Redesigning a nanobody against a Blastopirellula DUF4347 protein

The target was a DUF4347 domain-containing protein from Blastopirellula: MSYGQMILLTAADPWDLERLEAHLCADCEAEPEIGMLISSSPEGARFLELQWEDWAIAVVYESGDIVRQESAEIAQSFAEFREDQERIANCSQRIIVMASDDPEMEHFHDFALLIESLEKLPGAVLFDPENETFS

The starting binder was this nanobody: QVQLVESGGGLVQAGGSLRLSCAASGSIFSRNDMGWYRQAPGKERELVAAISARVGITYYADSVKGRFTISRDNAKNTVYLQMNSLKPEDTAVYYCAALDRRGKPLYWGQGTQVTVSS

Backbone model:
Amino acid sequence: MSYGQMILLTAADPWDLERLEAHLCADCEAEPEIGMLISSSPEGARFLELQWEDWAIAVVYESGDIVRQESAEIAQSFAEFREDQERIANCSQRIIVMASDDPEMEHFHDFALLIESLEKLPGAVLFDPENETFS
Amino acid sequence: QVQLVESGGGLVQAGGSLRLSCAASGSIFSRNDMGWYRQAPGKERELVAAISARVGITYYADSVKGRFTISRDNAKNTVYLQMNSLKPEDTAVYYCAALDRRGKPLYWGQGTQVTVSS
């Protein structure tokens, strides 16, 4: 069982992994035991990794037309009564947060603190894709 | 004093629904992740669901996923457990807990009995 979250970045100002790393370091809410660094998958996809002794979080930044198309679908399906529906629909950048398995819930609060720090980003909208809900 | 007060337990037929409530002091509610646990006779207390303090991230045990929903009402400093499609195996005393930073229960409520009849 693992945690996941999507953060739609509805403001126009562009982000990247280096800027996200700087934000998380300056905010200091999420404090991984080992550290934080930008890594690459075997396929070459870059992500920011936060590491604890027995647990890790991957933070992925995505942008572009596919993100905008999926944001429009999310807005149409799940933001029907929100005042910010159109802003969500036009969102072209997002963060995907994925954690490794945590069966004893030892890191639930660590995950929540990271999401709190990302919520502070301008225009951040939290969406849970598993439960299809906004926070 | 730390106060967690559960309510809403009772007897229900299999397939039915119940909603449990846990009223917490404002400082606990704003500072602590909250969880629901249960303990059936002869078994150890087990996690059912948890919800984070500020942003409302939720976590569910596999045995209840899709049937139970944890939620919070900030105006009432209350955490809820909506239990749908109840099974006899859900029969237990249900406890509300305030969690520490490592997800471990720090404070417990008194418990509320849920009994699901066939």
């Amino acid at each position: 069982m693992s945690y996941g979250q999507m953060i739609l970045l509805t403001a126009a100002d562009p982000w990247d992994l280096e800027r996200l790393e700087a934000h998380l370091c300056a905010d200091c809410e999420a404090e991984p035991e080992i550290g934080m660094l930008i890594s690459s998958s075997p396929e070459g996809a870059r992500f920011l990794e936060l590491q604890w002794e027995d647990w890790a979080i991957a933070v992925v930044y995505e942008s572009g037309d596919i993100v905008r198309q999926e944001s429009a679908e999310i807005a149409q399906s799940f933001a029907e009564f929100r005042e910010d529906q159109e802003r969500i629909a036009n969102c072209s950048q997002r963060i995907i947060v994925m954690a490794s398995d945590d069966p004893e819930m030892e890191h639930f609060h660590d995950f929540a603190l990271l999401i709190e720090s990302l919520e502070k980003l301008p225009g951040a909208v939290l969406f849970d894709p598993e439960n299809e809900t906004f926070s | 004093q730390v106060q967690l007060v559960e309510s809403g337990g009772g007897l229900v037929q299999a397939g039915g629904s119940l909603r449990l409530s846990c009223a917490a002091s404002g400082s606990i509610f704003s500072r602590n992740d909250m969880g629901w646990y249960r303990q059936a006779p002869g078994k150890e207390r087990e996690l059912v669901a948890a919800i984070s303090a500020r942003v409302g991230i939720t976590y569910y045990a596999d045995s209840v996923k899709g049937r139970f929903t944890i939620s919070r009402d900030n105006a009432k400093n209350t955490v809820y457990l909506q239990m749908n499609s109840l099974k006899p195996e859900d029969t237990a005393v249900y406890y509300c807990a305030a969690l520490d930073r490592r997800g471990k229960p720090l404070y417990w409520g008194q418990g509320t009995q849920v009994t699901v009849s066939s």

The site centred on a target helix bearing Phe108, His109, Phe111, Ala112 and Ile115, largely a hydrophobic patch, with acidic Glu116 and Glu119 at one end and Met1, Tyr3 and Met105 nearby. The nanobody met it mainly through CDR2. Numbering is sequential along each chain, not by an antibody scheme. Mutated residues always belong to the nanobody, and the residues they touch to the target. All structures and outcomes here were predicted by computation, and none was checked in the laboratory.

Trial 1 combined Ile57→Gln, Arg101→Tyr and Lys104→His. Ile57 had rested against Phe108, Phe111 and Ile115, Arg101 lay on His109, and Lys104 grazed Glu104 and Glu106. Predicted affinity was far lower than for the reference, meaning the best design so far, here the starting nanobody. No reliable binding pose emerged. A polar amide probably suited the hydrophobic patch badly, though the other mutations may have contributed.

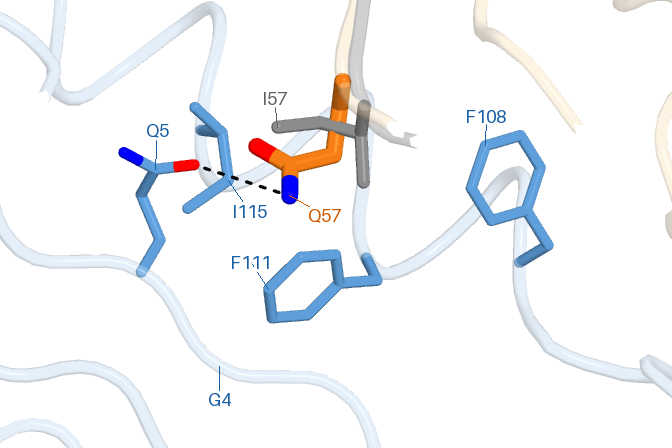
Ile57→Gln beside target Phe108, Phe111 and Ile115, with the old side chain gray, the new one orange and target residues blue. Only one of the repeated predictions is pictured each time, with dashes for its possible hydrogen bonds; a bond that most other predictions lack is treated as absent in the text.

Trial 2 made Arg54→Pro, Arg102→Asn and Lys104→Arg. Arg54 had formed salt bridges with Glu116 and Glu119, Arg102 had one with Glu33, and Lys104 had only its glancing contacts. Predicted affinity was essentially unchanged, and the reference stayed. Pro54 and Asn102 merely brushed the target, and Arg104 made no lasting contact. Those salt bridges may have been worth little, as is common where water competes for the charges.

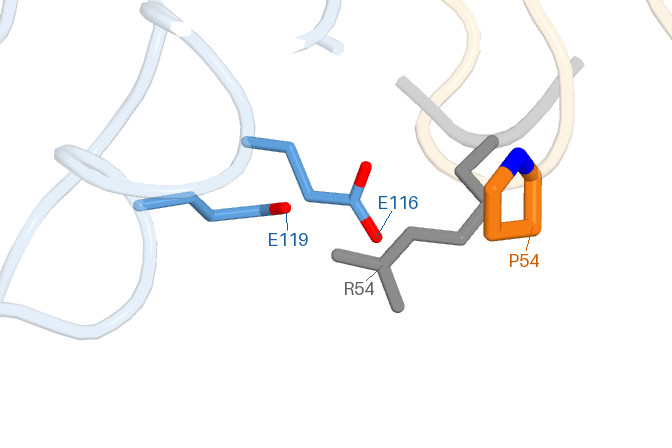
Arg54→Pro beside target Glu116 and Glu119.

In trial 3 came Ser52→Asn and Gly103→Asp. Ser52 had lain against Phe108, while Gly103 skimmed Met105 and Glu106. The pair was expected to help, and this design became the reference. Asn52 reached Ala112 as well as Phe108, and Asp103 met Phe108 and hydrogen-bonded to the His109 backbone. Nanobody Ile57 also gained Ala112, although nanobody Asp33 lost its contacts. Both larger side chains plausibly filled unused space, with the carboxylate anchoring CDR3 to the helix.

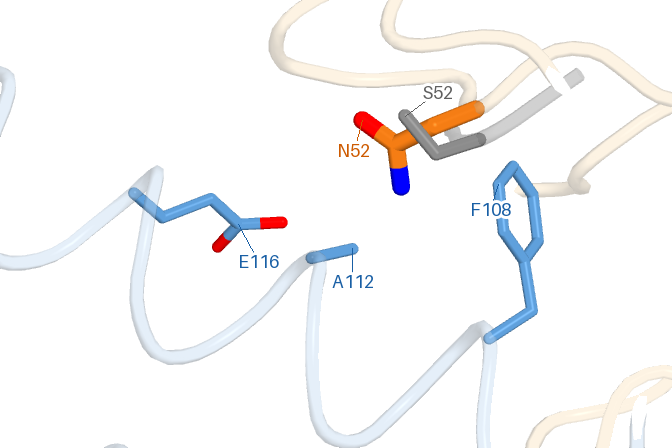
Ser52→Asn near target Phe108, Ala112 and Glu116.

Trial 4 paired Arg54→Gly with Val55→Leu. Arg54 had bridged to Glu116, and Val55 had touched Ile115, Glu116 and Leu126, with a backbone hydrogen bond to Ser135. This was a poorer predicted binder. Gly54 held nothing, while Leu55 gained Glu119 but lost Leu126 and Ser135. Leucine may have fitted less snugly, or glycine may have loosened the loop.

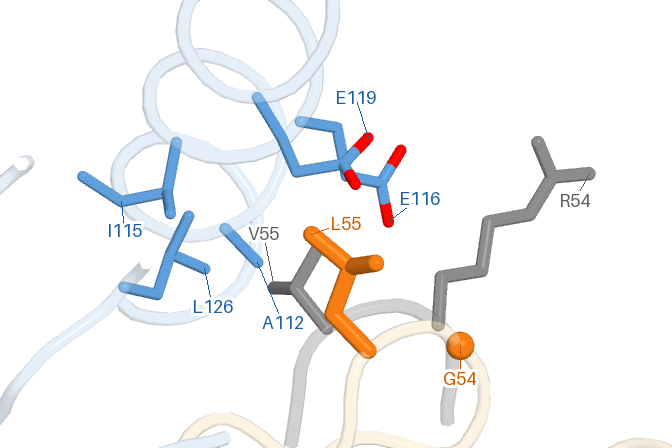
Val55→Leu and Arg54→Gly with target Ile115, Glu116, Glu119 and Leu126.

Trial 5 introduced Arg54→Ser, Tyr59→Met and Arg102→Lys. Arg54 had its Glu116 salt bridge, and Arg102 grazed His109. Tyr59 had contacted Tyr3, Met105 and Phe108 and hydrogen-bonded to the Pro103 backbone. Predicted affinity was higher, and all three mutations entered the reference. Met59 kept the three packing partners and added Met1, Lys102 settled against His109, and Ser54 only skimmed Glu116. Nanobody Leu47 and Tyr60 gained Met1 and Asn131, respectively. Flexible methionine may have followed this nonpolar surface better than a rigid ring, but its effect was not isolated.

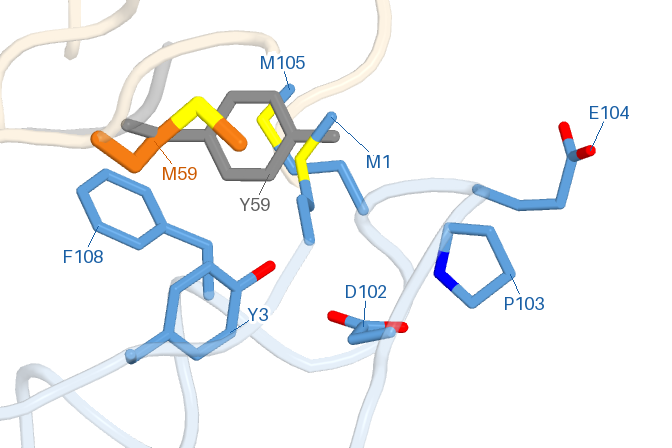
Tyr59→Met among target Met1, Tyr3, Met105 and Phe108.

Trial 6 tried Asn52→Leu, at a contact with Phe108, and Val55→Leu, at contacts with Ile115 and Glu116. Together they were expected to hurt badly. The complex could not be modelled with confidence. Since Leu55 had still allowed a pose in trial 4, suspicion fell more on Leu52.

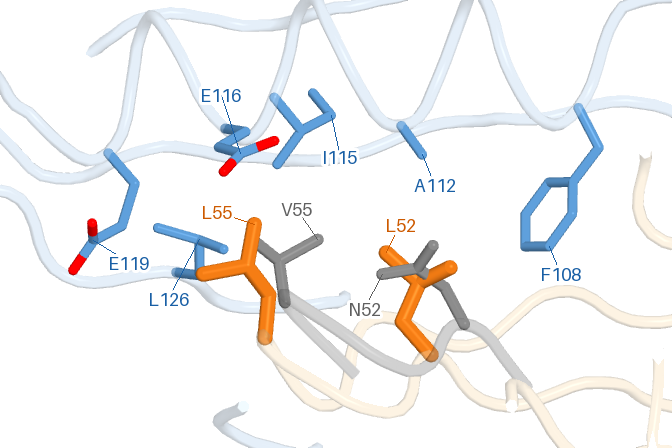
Val55→Leu and Asn52→Leu along target Phe108, Ala112, Ile115 and Glu116.

Trial 7 joined Asn52→Leu to Lys104→Asn. Asn52 had rested on Phe108, and Lys104 in this reference formed a salt bridge with Glu106. Predicted affinity was much lower, again without a dependable pose. Leu52 was common to both trials, suggesting that this position needed polarity despite its aromatic neighbour, although the lost lysine could also have mattered.

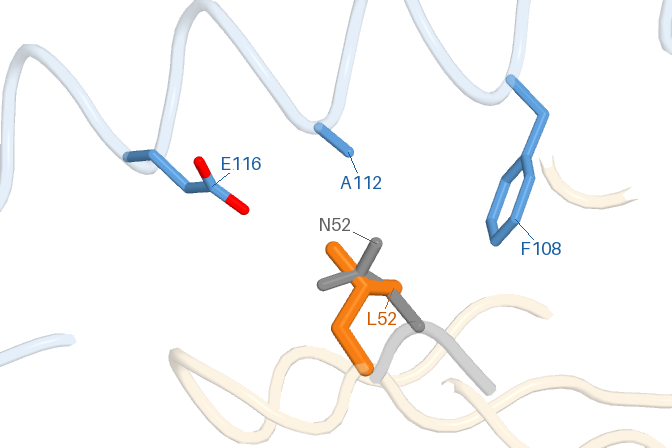
Asn52→Leu near target Phe108, Ala112 and Glu116.

Trial 8 made Arg101→Gln and Asp103→Trp. Arg101 had lightly touched His109, whereas Asp103 lay against Phe108 and bonded to the His109 backbone. The result was a far poorer predicted binder, with no trustworthy placement on the target. Tryptophan cannot accept hydrogen bonds as aspartate does, and its bulk may have crowded the helix.

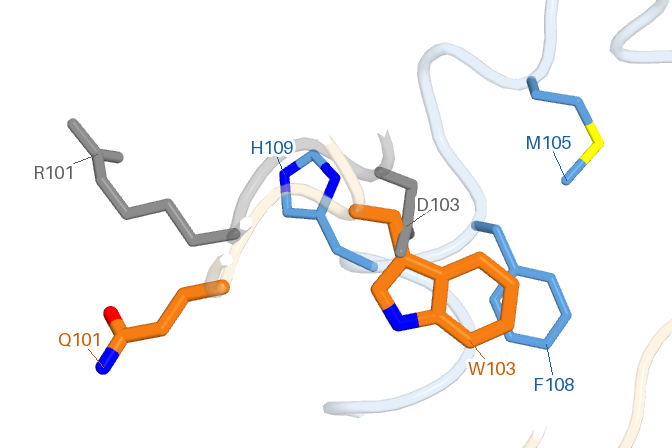
Asp103→Trp and Arg101→Gln beside target Met105, Phe108 and His109.

In trial 9, Ser54→Tyr and Leu99→Gly replaced residues that had just reached Glu116 and Met105, respectively. Predicted affinity fell sharply. Tyr54 leaned on Glu116 and Gly99 made no stable contact, while nanobody Leu47, Val55 and Tyr60 lost Met1, Ile115 and Asn131, respectively. Despite gains elsewhere, the ring may have shifted the binder, or glycine may have removed support from CDR3.

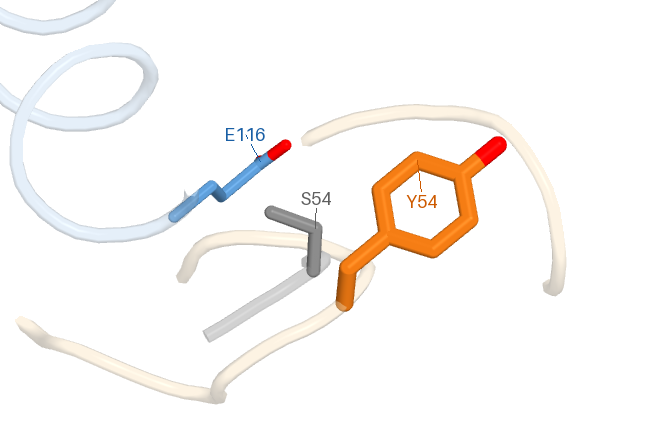
Ser54→Tyr beside target Glu116.

Trial 10 restored two starting residues, through Asn52→Ser and Met59→Tyr, and added Lys104→Arg. Asn52 had touched Phe108, Met59 had sat among Met1, Tyr3, Met105 and Phe108, and Lys104 had paired with Glu106. The combination was expected to hurt greatly. Ser52 and Tyr59 kept those partners, but Arg104 lost the salt bridge, and nanobody Leu47 and Ile57 lost Met1 and Ala112, respectively. The same neighbours may have concealed a poorer fit, though no single mutation could be blamed.

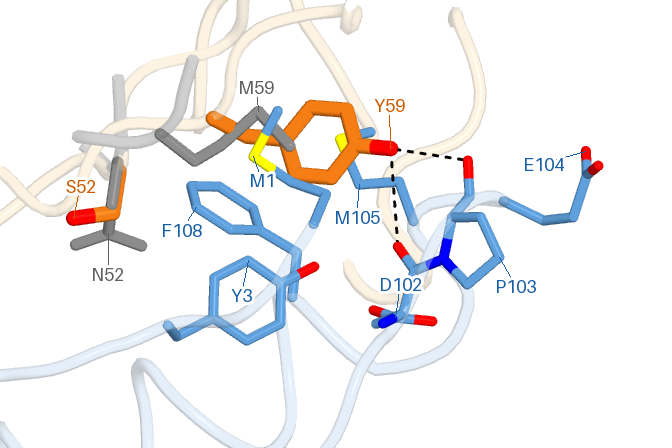
Met59→Tyr and Asn52→Ser with target Met1, Tyr3, Met105 and Phe108.

Trial 11 brought Ile51→Val, Ala53→Leu and Val55→Thr. Ile51 had grazed Phe108, Ala53 had no regular partner, and Val55 contacted Ile115 and Glu116. This was a better predicted binder and became the reference. The mutated positions kept the same contacts, but nanobody Arg31 gained salt bridges with Glu29 and Glu116, nanobody Asp33 met Phe108, and nanobody Lys104 lost its bridge. The benefit may have come indirectly, through loop shape. Threonine also kept valine's branched form while offering a hydroxyl near the acidic edge.

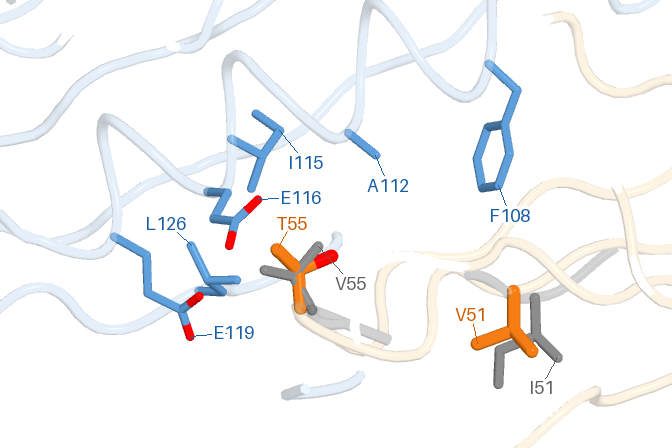
Val55→Thr and Ile51→Val with target Phe108, Ile115 and Glu116.

Trial 12 combined Ala50→Leu, Met59→Tyr and Leu99→Trp. Ala50 had touched Phe108, Met59 its usual four partners, and Leu99, faintly, Met105. Predicted affinity was far lower. Leu50 stayed on Phe108, Tyr59 lost Met1, and Trp99 brushed Phe108 and His109. Nanobody Asp103 lost its hold on Met105 and Phe108, suggesting that the added bulk had displaced this anchor.

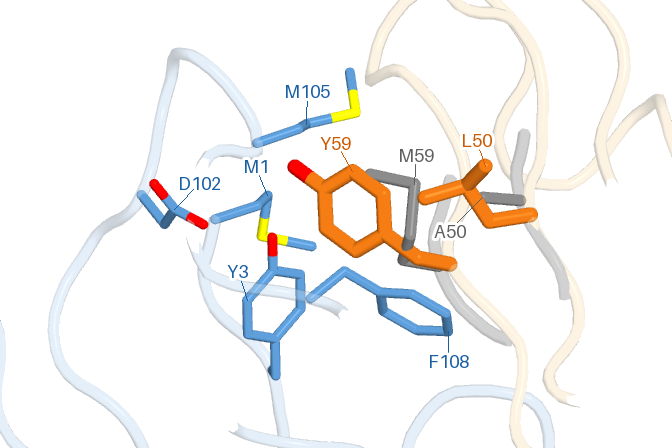
Met59→Tyr and Ala50→Leu near target Met1, Tyr3, Met105 and Phe108.

Trial 13 made Arg31→Asn and Asn52→Arg. Arg31 had bridged to Glu29 and Glu116, and Asn52 had nestled against Phe108 and Ala112. A much poorer predicted binder resulted. Asn31 held nothing, while Arg52 traded that packing for a hydrogen bond to His109 and a salt bridge with Glu116. Nanobody Asp33 lost His109, and nanobody Thr55 lost Ile115. Arginine was probably too long here, and its new bridge apparently did not repay the losses.

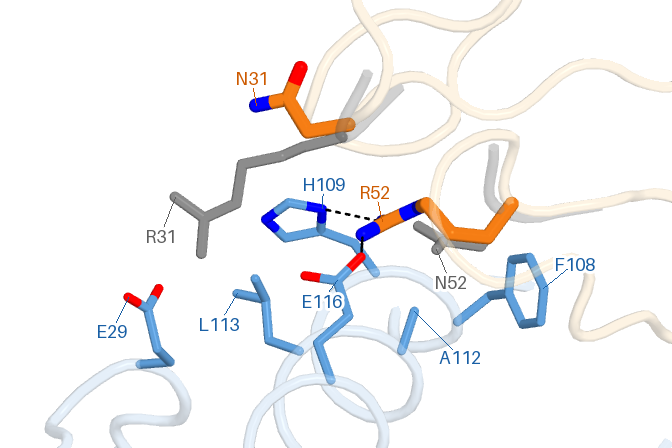
Asn52→Arg and Arg31→Asn with target Glu29, Phe108, His109 and Glu116.

Trial 14 tried Ser54→Lys, Gly56→Ala and Asp103→Asn. In this reference Ser54 hydrogen-bonded to Glu116, Gly56 skimmed Ser135, and Asp103 touched Met105 and bonded to the backbones of Phe108 and His109. These mutations were expected to hurt severely, and no convincing pose was found. An amide may have gripped the backbone NH groups less well than a carboxylate, or the CDR2 turn may have needed glycine.

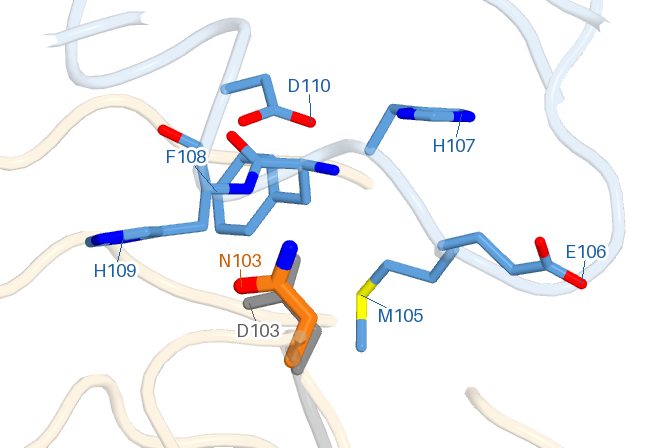
Asp103→Asn beside target Met105, Phe108 and His109.

In trial 15 came Asp33→Thr, Ser54→His and Leu99→Ala. Asp33 had touched Phe108 and hydrogen-bonded to His109, Ser54 had bonded to Glu116, and Leu99 had grazed Met105. Predicted affinity dropped steeply. His54 kept the Glu116 bond, but Thr33 lost His109, Ala99 had no lasting contact, and nanobody Ala50 and Asn52 came off Phe108. Losing the aspartate's bond was one plausible cause, and weaker support beneath CDR3 another.

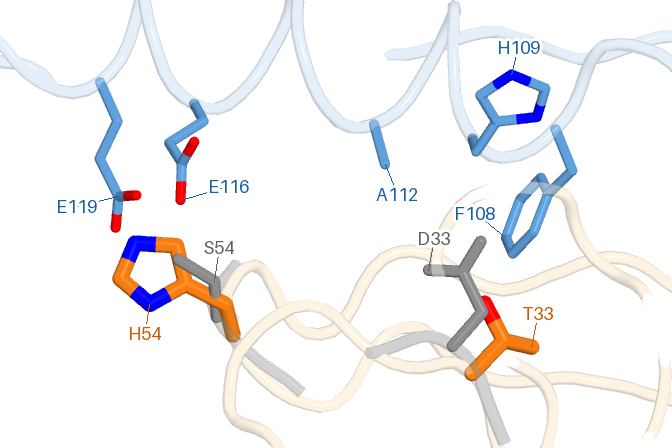
Asp33→Thr and Ser54→His with target Phe108, His109 and Glu116.

Trial 16 paired Val51→Ile with Met59→Phe. Val51 had brushed Phe108, and Met59 had contacted Met1, Tyr3, Met105 and Phe108. The design was a far poorer predicted binder. Both positions kept their partners and only nanobody Arg101 lost His109, so the contacts did not explain so large a change. It did echo the other trials that put a ring back at position 59.

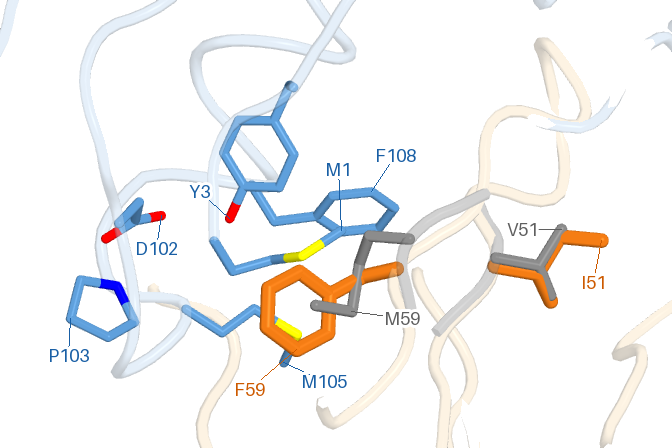
Met59→Phe and Val51→Ile near target Met1, Tyr3, Met105 and Phe108.

Trial 17 made Asn52→Tyr and Lys102→Ala. Asn52 had lain against Phe108 and Ala112, while Lys102 only skimmed Met105 and Glu106. Predicted affinity was much lower, and the binding pose was uncertain. Tyrosine was probably too large for the space beside the helix.

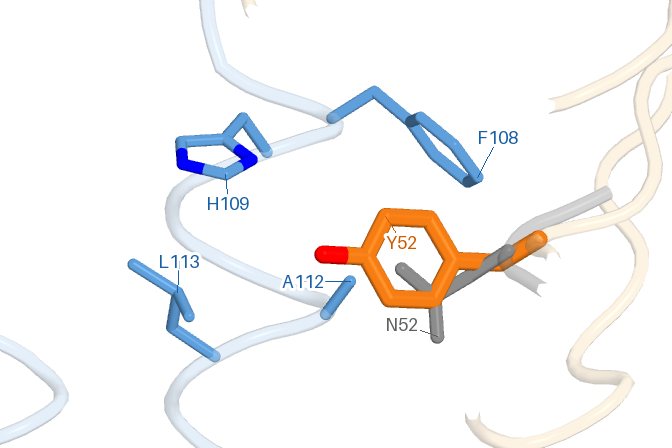
Asn52→Tyr beside target Phe108, His109, Ala112 and Leu113.

The best design overall came from trial 11: QVQLVESGGGLVQAGGSLRLSCAASGSIFSRNDMGWYRQAPGKERELVAAVNLSTGITMYADSVKGRFTISRDNAKNTVYLQMNSLKPEDTAVYYCAALDRKDKPLYWGQGTQVTVSS

It carried Ile51→Val, Ser52→Asn, Ala53→Leu, Arg54→Ser, Val55→Thr, Tyr59→Met, Arg102→Lys and Gly103→Asp. It was a far better predicted binder than the start, and its interface was modelled with confidence.

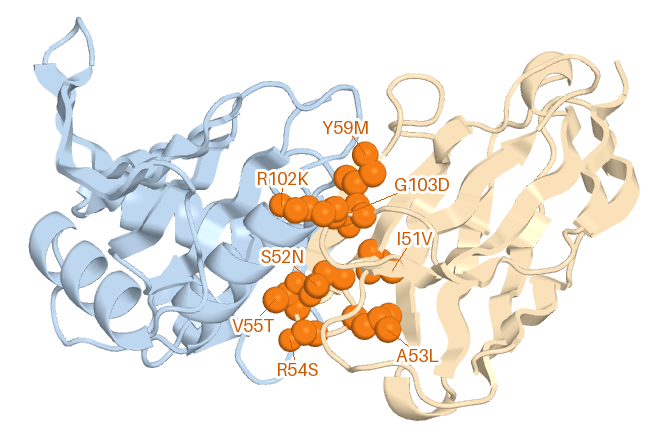
The final complex, with the target pale blue, the nanobody pale orange and side chains that differ from the start as orange spheres.

What did this target want? Mutations always came in groups, so each preference remained an inference. The predictions favored hydrophobic cover around target Phe108, supplied by nanobody Ile57, a small Ala50 and a flexible Met59. They favored compact polar residues beside that core: nanobody Asn52 against the helix, Asp103 bonding to its backbone, and Asp33 holding target His109. Toward target Glu116, they favored nanobody Arg31 for charge, with small Ser54 and Thr55, while a salt bridge from position 54 seemed dispensable. They disfavored designs with leucine or larger residues at nanobody position 52, glutamine at 57, an aromatic ring at 59, or any of the tested replacements for Leu99 and Asp103.